# An antibody Fv against an HTH cro/C1-type domain-containing protein

The target is an HTH cro/C1-type domain-containing protein: MKSAEAAKEASRVLGSQAELARRLNVAAPTVNQWCSGERTVPAKRALQIEALTNGAVNRADLCPSFPWNQIDSNPTHALSAA

The starting Fv, with its heavy (HC) and light (LC) chains each numbered sequentially: VH: QVQLQESGPGLVKPSETLSLTCTVSGFSLTNYYIHWVRQAPGKGLEWLGVIAILGVTAYNTPFTSRLTISVDTSKNQFSLKLSSVTAADTAVYYCARLNNNENSHWGQGTLVTVSS VL: EIVLTQSPDFQSVTPKEKVTITCRASQSVRKSLHWYQQKPDQSPKLLIKHASELQSGIPSRFSGSGSGTDFTLTINSLEAEDAATYYCQQLLQIPITFGQGTKLEIK

A model of the two together, with the target as the first chain:
């Protein structure tokens, strides 16, 4: 699934792009740009979106450029440096 | 053979911190979320919160100021701490796997009574 | 938050009769709705996942239907052992929410 399509799906799961923006405390244009593909979804936001949708929208679909497999040995610390 | 087991003291004094552990086995912690749910005697089920991959947590709104959920991956253990407890926090506490599109798995529950 | 409203809250039922319990969601949960049975002093037992998928070991008299906002749990020929409290649960998004419960008793 392309990242933009994953962001659109997360918006549909939560009800709207505006609701996704509200739940993440980000500006509505940011979510719109994720859904259009004009802006990439950061890895930290991909995790938050996955949690909001209870795993229905996967972090690797939202942010495919992040090396998710390389962090499984120490998951609690991988994003604290970001 | 997914297993979840809650443990902790059965009695907690008012104003103190309720502290529980969920020990898990039979699945990889990197791909599963652990939810905490409680049930007051004679009442319905109440979702407290979840800890997801990389320690991402989310709490139900009434509990955001008092609840901490954490994980120790070296021990396959999840922890729940609820501060400033009152009699209203008396309940059976469950840890559970409730991931979307997966089978649900629940621990057997542990009763915590808040009493002087 | 997605509110789940069950109906009825309570029902006293004659054995062998058909029982219908409904669950209405305040917004679409698609098919991400589970049904649980809970007997006293036990953890919830999953009966139906994803609106209609009967779980292994659950008698075929149990069935579920619906999608979106309106869901139904049906027990086609009630047995005495079915006296319990039944909950619907949505898992589409956090917070995870439950219906208020439906208690079934045998006449």
């Amino acid at each position: 699934m392309k990242s933009a399509e994953a962001a659109k799906e997360a918006s549909r799961v939560l009800g709207s792009q505006a609701e996704l923006a509200r739940r993440l405390n980000v500006a509505a244009p940011t979510v719109n740009q994720w859904c259009s593909g004009e802006r990439t979804v950061p890895a930290k936001r991909a995790l938050q979106i996955e949690a909001l949708t209870n795993g229905a929208v996967n972090r690797a679909d939202l942010c495919p450029s992040f090396p998710w497999n390389q962090i499984d040995s120490n998951p609690t610390h991988a994003l604290s440096a970001a | 053979q997914v297993q979840l087991q809650e443990s902790g003291p059965g009695l907690v004094k008012p104003s103190e911190t309720l502290s529980l552990t969920c020990t898990v086995s039979g699945f990889s912690l990197t791909n599963y979320y652990i939810h905490w749910v409680r049930q007051a005697p004679g009442k319905g089920l109440e979702w407290l919160g979840v800890i997801a991959i990389l320690g991402v947590t989310a709490y139900n709104t009434p509990f955001t100021s008092r609840l901490t959920i954490s994980v120790d991956t070296s021990k396959n253990q999840f922890s729940l701490k609820l501060s400033s407890v009152t009699a209203a926090d008396t309940a059976v506490y469950y840890c559970a796997r409730l991931n979307n599109n997966e089978n649900s798995h629940w621990g057997q529950g542990t009763l915590v009574t808040v009493s002087s | 938050e997605i509110v789940l409203t069950q109906s009825p809250d309570f029902q006293s039922v004659t054995p062998k009769e058909k029982v219908t319990i409904t669950c209405r969601a305040s917004q679409s949960v698609r098919k991400s709705l589970h049904w649980y049975q809970q007997k006293p002093d036990q953890s919830p037992k999953l009966l139906i996942k994803h609106a209609s998928e009967l779980q292994s070991g659950i008698p075929s008299r149990f069935s579920g239907s619906g999608s979106g906002t309106d869901f139904t749990l049906t027990i086609n020929s009630l047995e005495a052992e079915d006296a319990a409290t039944y909950y619907c649960q949505q898992l589409l998004q956090i917070p995870i929410t439950f219906g208020q419960g439906t208690k079934l008793e045998i006449k």

Every structure here, like every gain, loss or tie in binding, is a computational estimate rather than a measurement.

## The third LC loop

Round 1 changes LC isoleucine 94 to methionine. Set against the starting design, the first incumbent, this variant is predicted to be a far weaker binder. LC Ile94 rests against target Ala51 and Leu52, while its backbone hydrogen-bonds to target Arg23 and Leu52. The variant yields no reliable complex, so its contacts are unknown. Since both side chains are nonpolar, the site appears sensitive to shape.

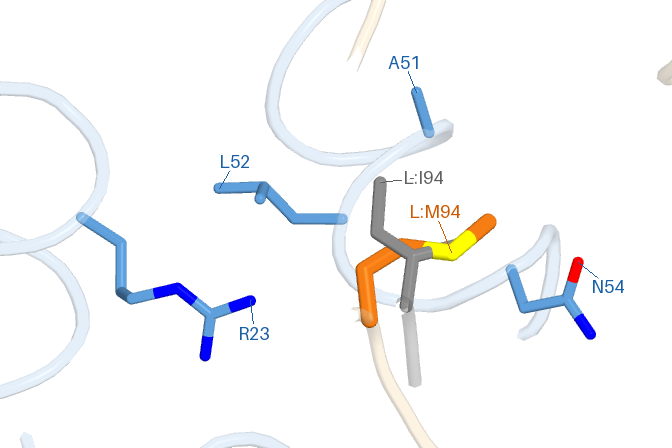
LC isoleucine 94 to methionine near target Arg23, Ala51 and Leu52, with the old side chain gray, the new one orange and target residues blue. Each close-up shows one of several predicted models, with close polar atoms joined by dashes; the description keeps to bonds found in a majority of the models.

Round 2 tries LC leucine 91 to histidine, which is dropped for weaker predicted binding. Both residues hydrogen-bond to target Asn54 through their backbone, but elsewhere HC Ile53 loses touch with target Arg59. The local contacts do not explain the decline, though the aromatic ring may shift how the Fv sits.

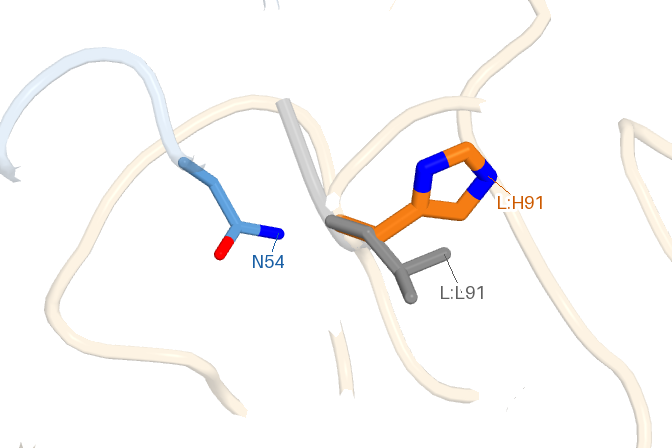
LC leucine 91 to histidine beside target Asn54.

## The first two HC loops and the LC contacts

Round 3 combines HC isoleucine 53 to phenylalanine, HC leucine 54 to valine and LC arginine 30 to glutamine. If these are applied, binding is expected to fall steeply. In the incumbent, HC Ile53 meets target Leu47 and Arg59, HC Leu54 lies in a nonpolar patch, and LC Arg30 forms a salt bridge with target Glu9. The variant cannot be placed with confidence, and no single substitution can be blamed.

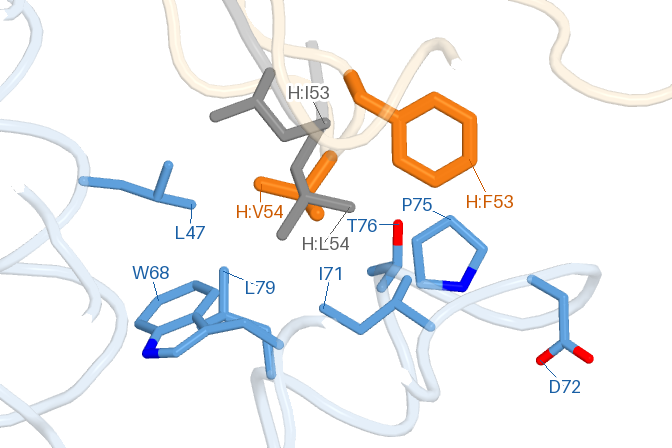
HC isoleucine 53 to phenylalanine and leucine 54 to valine near target Leu47, Ile71 and Pro75.

Round 4 changes HC leucine 54 to phenylalanine, which for this binder hinders predicted binding. Leucine contacts the patch made by target Leu47, Ile71, Pro75 and Leu79, all in helices. The ring reaches target Trp68 but gives up Leu79, suggesting that a branched aliphatic group fits here better than a larger, flat one.

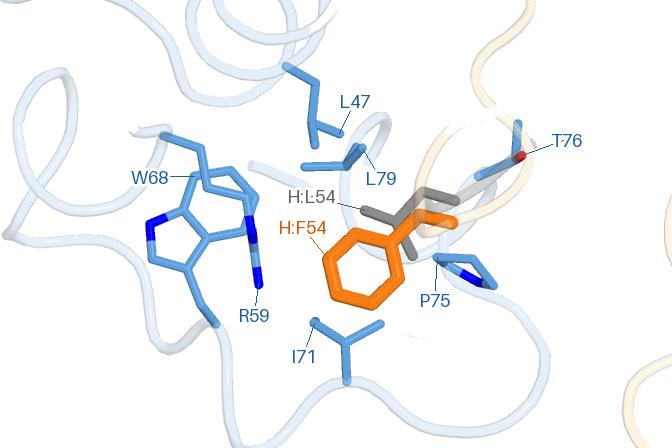
HC leucine 54 to phenylalanine among target Leu47, Trp68, Ile71, Pro75 and Leu79.

Round 5 takes LC glutamine 93 to arginine. As far as modelled binding goes, this is highly detrimental. Glutamine hydrogen-bonds to target Arg23 and the backbone of target Val13, and leans on target Leu14. No dependable structure emerges with arginine, plausibly because a positive charge replaces a neutral partner of Arg23.

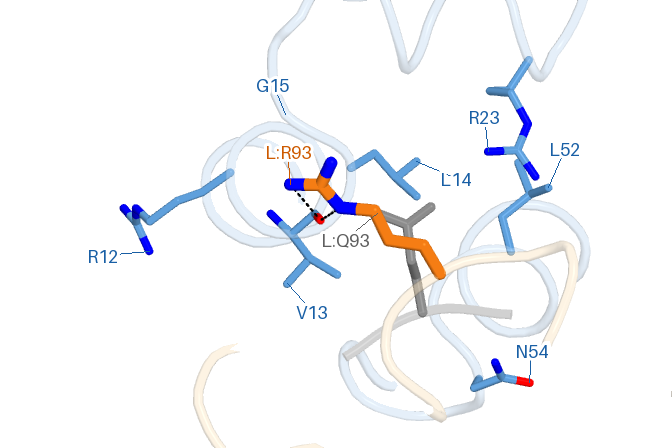
LC glutamine 93 to arginine near target Val13, Leu14 and Arg23.

In round 6, the HC tyrosine 33 to phenylalanine variant is predicted to be a stronger binder than the incumbent, and replaces it. Removing the hydroxyl sacrifices hydrogen bonds to the side chain and backbone of target Glu50. The ring still covers target Glu50, Ala51 and Asn54, and now touches Gly55 too. A polar group must shed water to enter an interface, and these bonds may not have repaid that cost.

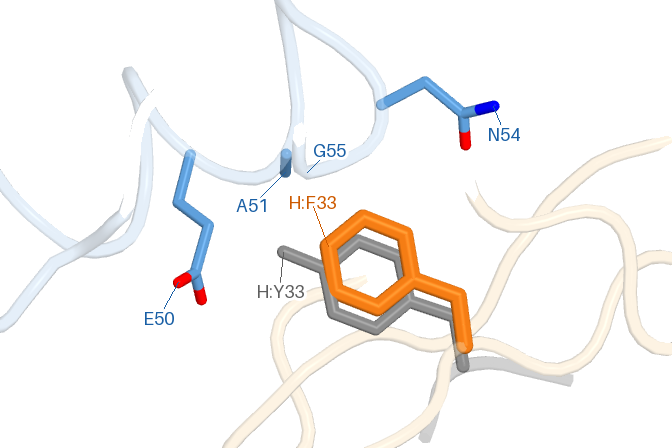
HC tyrosine 33 to phenylalanine beside target Glu50, Ala51, Asn54 and Gly55.

Round 7 joins HC isoleucine 53 to asparagine, HC leucine 54 to serine and LC glutamine 93 to arginine. The variant is discarded, with far worse computed binding and no trustworthy complex. Polar groups replace two side chains that supplied nonpolar packing, which may hurt. However, the LC substitution was already very damaging alone, so the HC share is unknown.

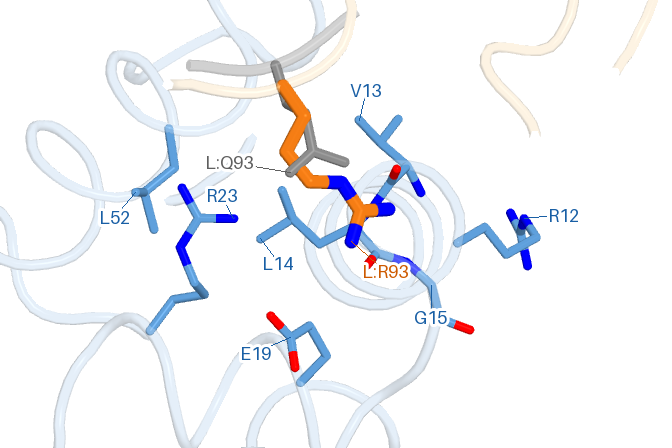
LC glutamine 93 to arginine, overlaid on the earlier design's pose, near target Val13, Glu19 and Arg23.

If HC leucine 54 to alanine is applied, as in round 8, predicted binding goes down sharply. The Fv finds no convincing position on the target. A methyl group is probably too short to span the patch from target Leu47 to Leu79. Together with round 4, this points to a preference for leucine's size and shape.

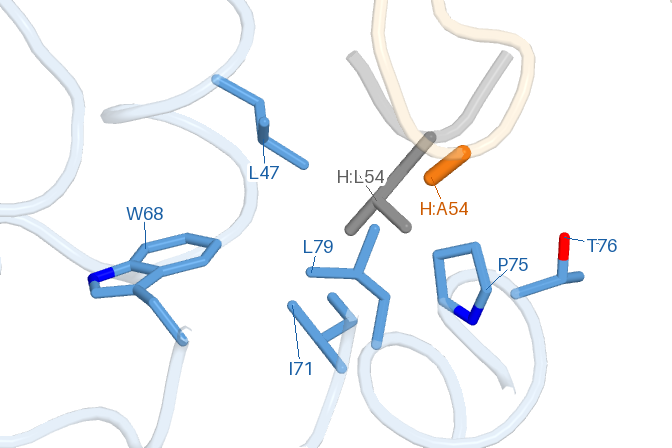
HC leucine 54 to alanine facing target Leu47, Ile71, Pro75 and Leu79.

Round 9 changes LC isoleucine 94 to valine, which is predicted to hinder binding. The backbone hydrogen bonds to target Arg23 and Leu52 survive, as does packing against Leu52, but contact with target Ala51 disappears. Valine keeps isoleucine's branching and is one carbon smaller, so that extra reach seems useful.

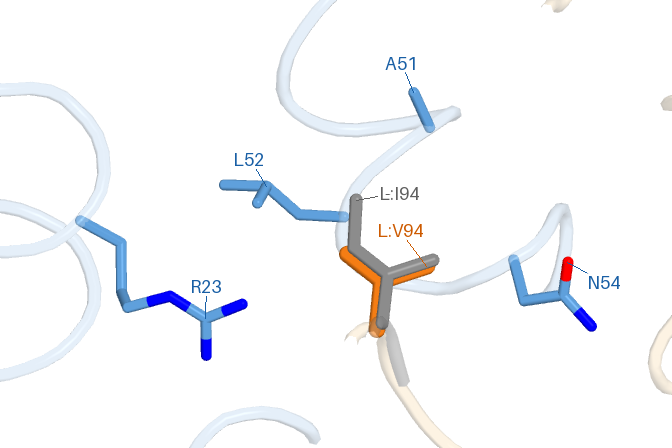
LC isoleucine 94 to valine near target Arg23, Ala51 and Leu52.

Round 10 takes LC isoleucine 94 to tyrosine. For computed binding, the substitution is severely detrimental, and the arrangement of the complex becomes uncertain. Backbone hydrogen bonds hold this position close to target Arg23 and Leu52 in the incumbent, perhaps leaving too little room for a phenol ring.

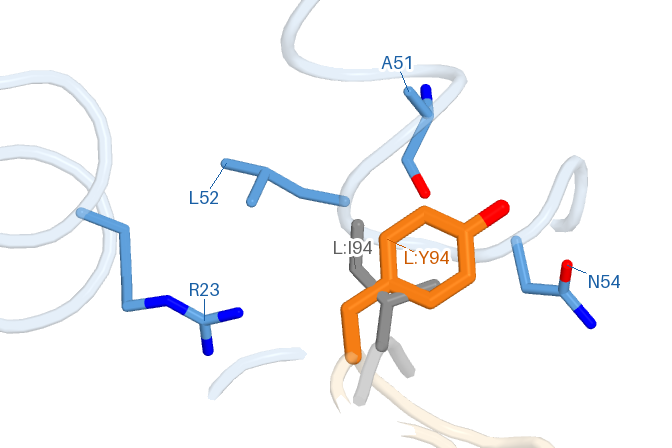
LC isoleucine 94 to tyrosine, overlaid on the earlier design's pose, near target Arg23, Ala51 and Leu52.

## The third HC loop and its neighbors

In round 11, the HC asparagine 100 to glycine variant is modelled as a much weaker binder than the incumbent. The asparagine only grazes target Thr53, Asn54 and Ala56, and the variant gives no reliable structure, so contacts do not account for a loss this large. Glycine permits many more backbone conformations and may loosen the loop.

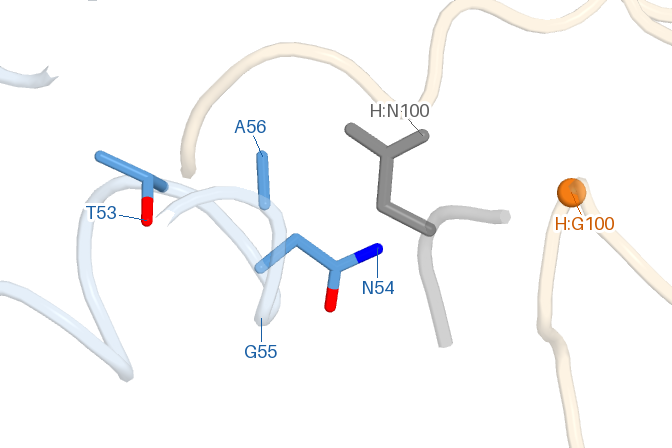
HC asparagine 100 to glycine, overlaid on the earlier design's pose, near target Thr53, Asn54 and Ala56.

Round 12 tries HC asparagine 101 to arginine: a keeper, predicted to bind better. Asparagine has no lasting contact with the target, whereas arginine lies against target Gly55 and hydrogen-bonds to its backbone. A long side chain tipped with donors is well suited to reaching a loop's exposed carbonyls, which probably explains the gain. The incumbent now carries HC Phe33 and Arg101.

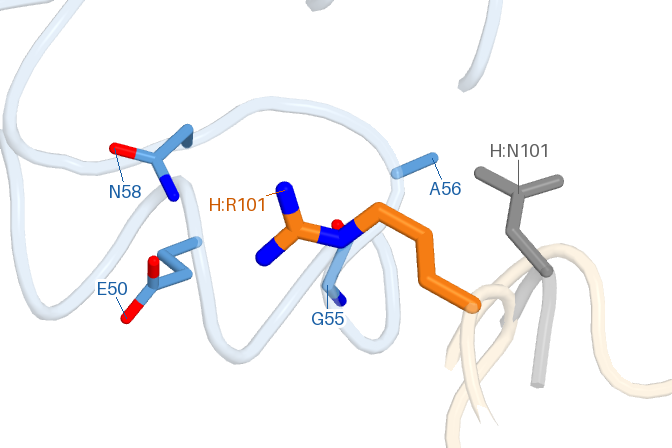
HC asparagine 101 to arginine near target Glu50, Gly55 and Ala56.

Round 13 changes HC leucine 98 to glycine. With this applied, binding is expected to drop a long way. The leucine's contact is a backbone hydrogen bond to target Asn54, which glycine could in principle also make, yet no credible complex results. The side chain may instead support the loop from within the antibody.

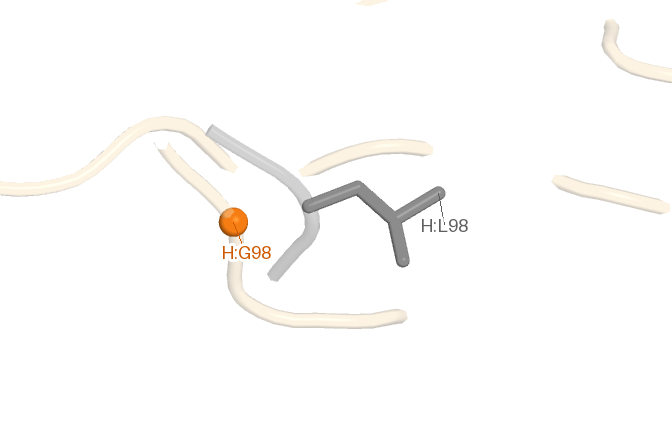
HC leucine 98 to glycine, with no target residue close enough to be drawn.

Round 14 combines HC leucine 54 to alanine, HC leucine 98 to asparagine and HC asparagine 99 to histidine. For this binder, the set greatly hinders predicted binding. In the incumbent, HC Leu54 touches target Leu47, Ile71 and Leu79, while HC Leu98 and Asn99 engage target Asn54. The new contacts cannot be established. The alanine could suffice to explain the loss, given round 8, but the effects are not separated here.

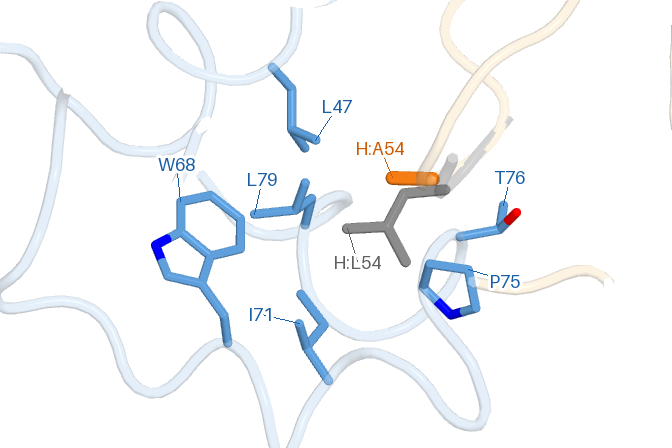
HC leucine 54 to alanine near target Leu47, Ile71 and Leu79.

Round 15 combines HC isoleucine 53 to proline, HC alanine 58 to phenylalanine and HC asparagine 99 to histidine. As far as predicted binding goes, the set is beneficial, and all three enter the incumbent. HC Pro53 keeps the contact with target Arg59, and HC His99 lies against target Gly55 where asparagine met Asn54. HC Phe58 covers target Gln48, Ala51 and Leu52, whereas alanine made no consistent contact.

Elsewhere, hydrogen bonds appear between the HC Thr30 backbone and target Arg59, and between HC Arg101 and the backbone of target Ala56, while LC Ile94 loses target Ala51. Burying more of the helix under a ring is an attractive explanation, but the credit belongs to the whole set.

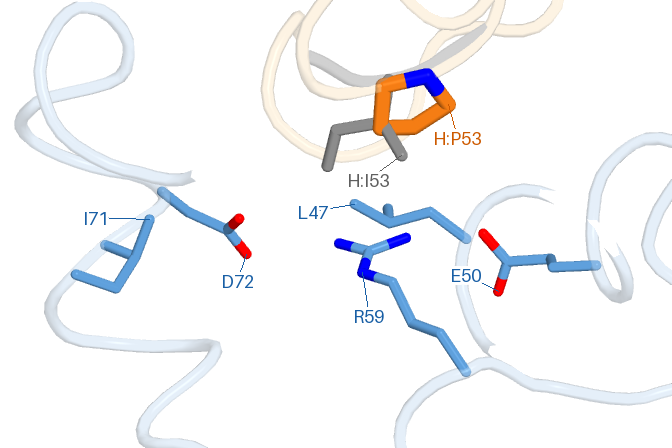
HC isoleucine 53 to proline near target Leu47, Glu50 and Arg59.

## LC position 94 and the first loop of each chain

In round 16, the LC isoleucine 94 to glutamine variant is a weaker predicted binder than the incumbent. Glutamine retains isoleucine's contacts and adds a hydrogen bond to the backbone of target Ala51. HC Thr30 gains contact with target Ile71 and HC Asn31 bonds to target Arg59, but HC His35 loses its bond to target Asn54 and HC Pro53 parts from Arg59. These losses, or the cost of burying an amide beside target Leu52, may outweigh the additions.

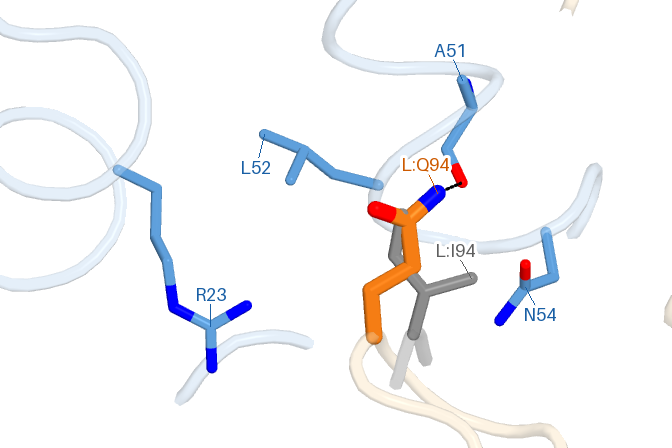
LC isoleucine 94 to glutamine near target Arg23, Ala51, Leu52 and Asn54.

Round 17 tries HC threonine 30 to lysine: no real gain or loss in computed binding, so the incumbent stays. The hydrogen bond to target Arg59 persists, being made by the binder's backbone. Packing against target Asp72 is lost, with no salt bridge in its place, while HC Asn31 gains a bond to Arg59. The changes may roughly cancel.

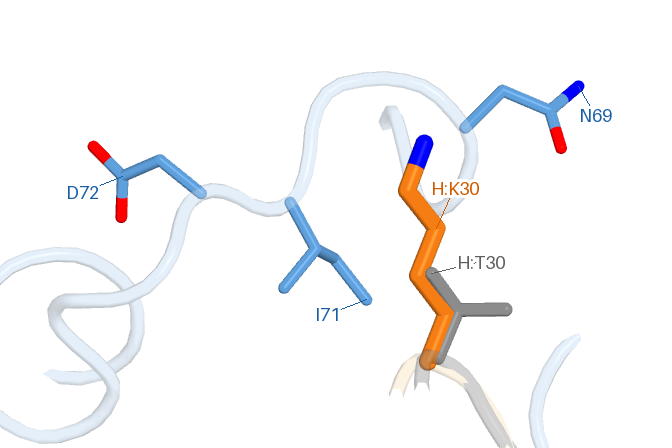
HC threonine 30 to lysine near target Asn69, Ile71 and Asp72.

If LC arginine 30 to asparagine is applied, as in round 18, predicted binding stays about flat, and the incumbent is retained. Arginine pairs with target Glu9 but also sits near the positive target Arg12. Asparagine makes no persistent contact, and HC Phe33 and Leu54 lose target Ala51 and Ile71 respectively. Nearby repulsion may leave the salt bridge with little net value.

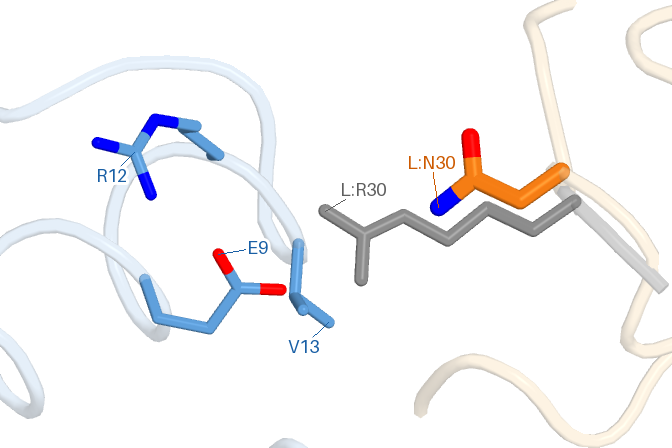
LC arginine 30 to asparagine near target Glu9, Arg12 and Val13.

## The whole interface

The best design overall comes from round 15: VH: QVQLQESGPGLVKPSETLSLTCTVSGFSLTNYFIHWVRQAPGKGLEWLGVIAPLGVTFYNTPFTSRLTISVDTSKNQFSLKLSSVTAADTAVYYCARLHNRENSHWGQGTLVTVSS VL: EIVLTQSPDFQSVTPKEKVTITCRASQSVRKSLHWYQQKPDQSPKLLIKHASELQSGIPSRFSGSGSGTDFTLTINSLEAEDAATYYCQQLLQIPITFGQGTKLEIK

It carries HC Phe33, Pro53, Phe58, His99 and Arg101 with an unchanged LC. It is predicted to bind far better than the start, through a confidently modelled interface.

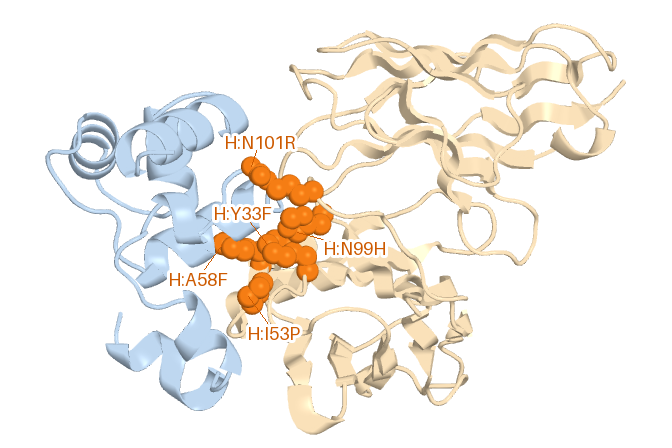
The whole final complex, with the target pale blue, the binder pale orange and side chains that differ from the start as orange spheres.

The predictions favor well-fitted nonpolar side chains against the target's helices: HC Leu54 in the patch of target Leu47, Ile71, Pro75 and Leu79, LC Ile94 against target Leu52, and HC Phe33 over target Glu50 and Ala51. HC Phe58 extends this coverage, although it is supported only in company with HC Pro53 and His99.

They also favor hydrogen bonding to the target loop from Asn54 to Ala56, supplied by HC His35, HC Asn100, the long HC Arg101 and the backbone of LC Leu91. Beside target Arg23, the neutral amide of LC Gln93 is preferred. Position 30 of each chain tolerates the one substitution tried alone there.

The predictions argue against glycine at HC 98 or 100, arginine at LC 93, histidine at LC 91, and changes in the size or shape of HC Leu54 and LC Ile94. At this interface, a fitting shape appears to be worth more than an extra hydrogen bond that disturbs it.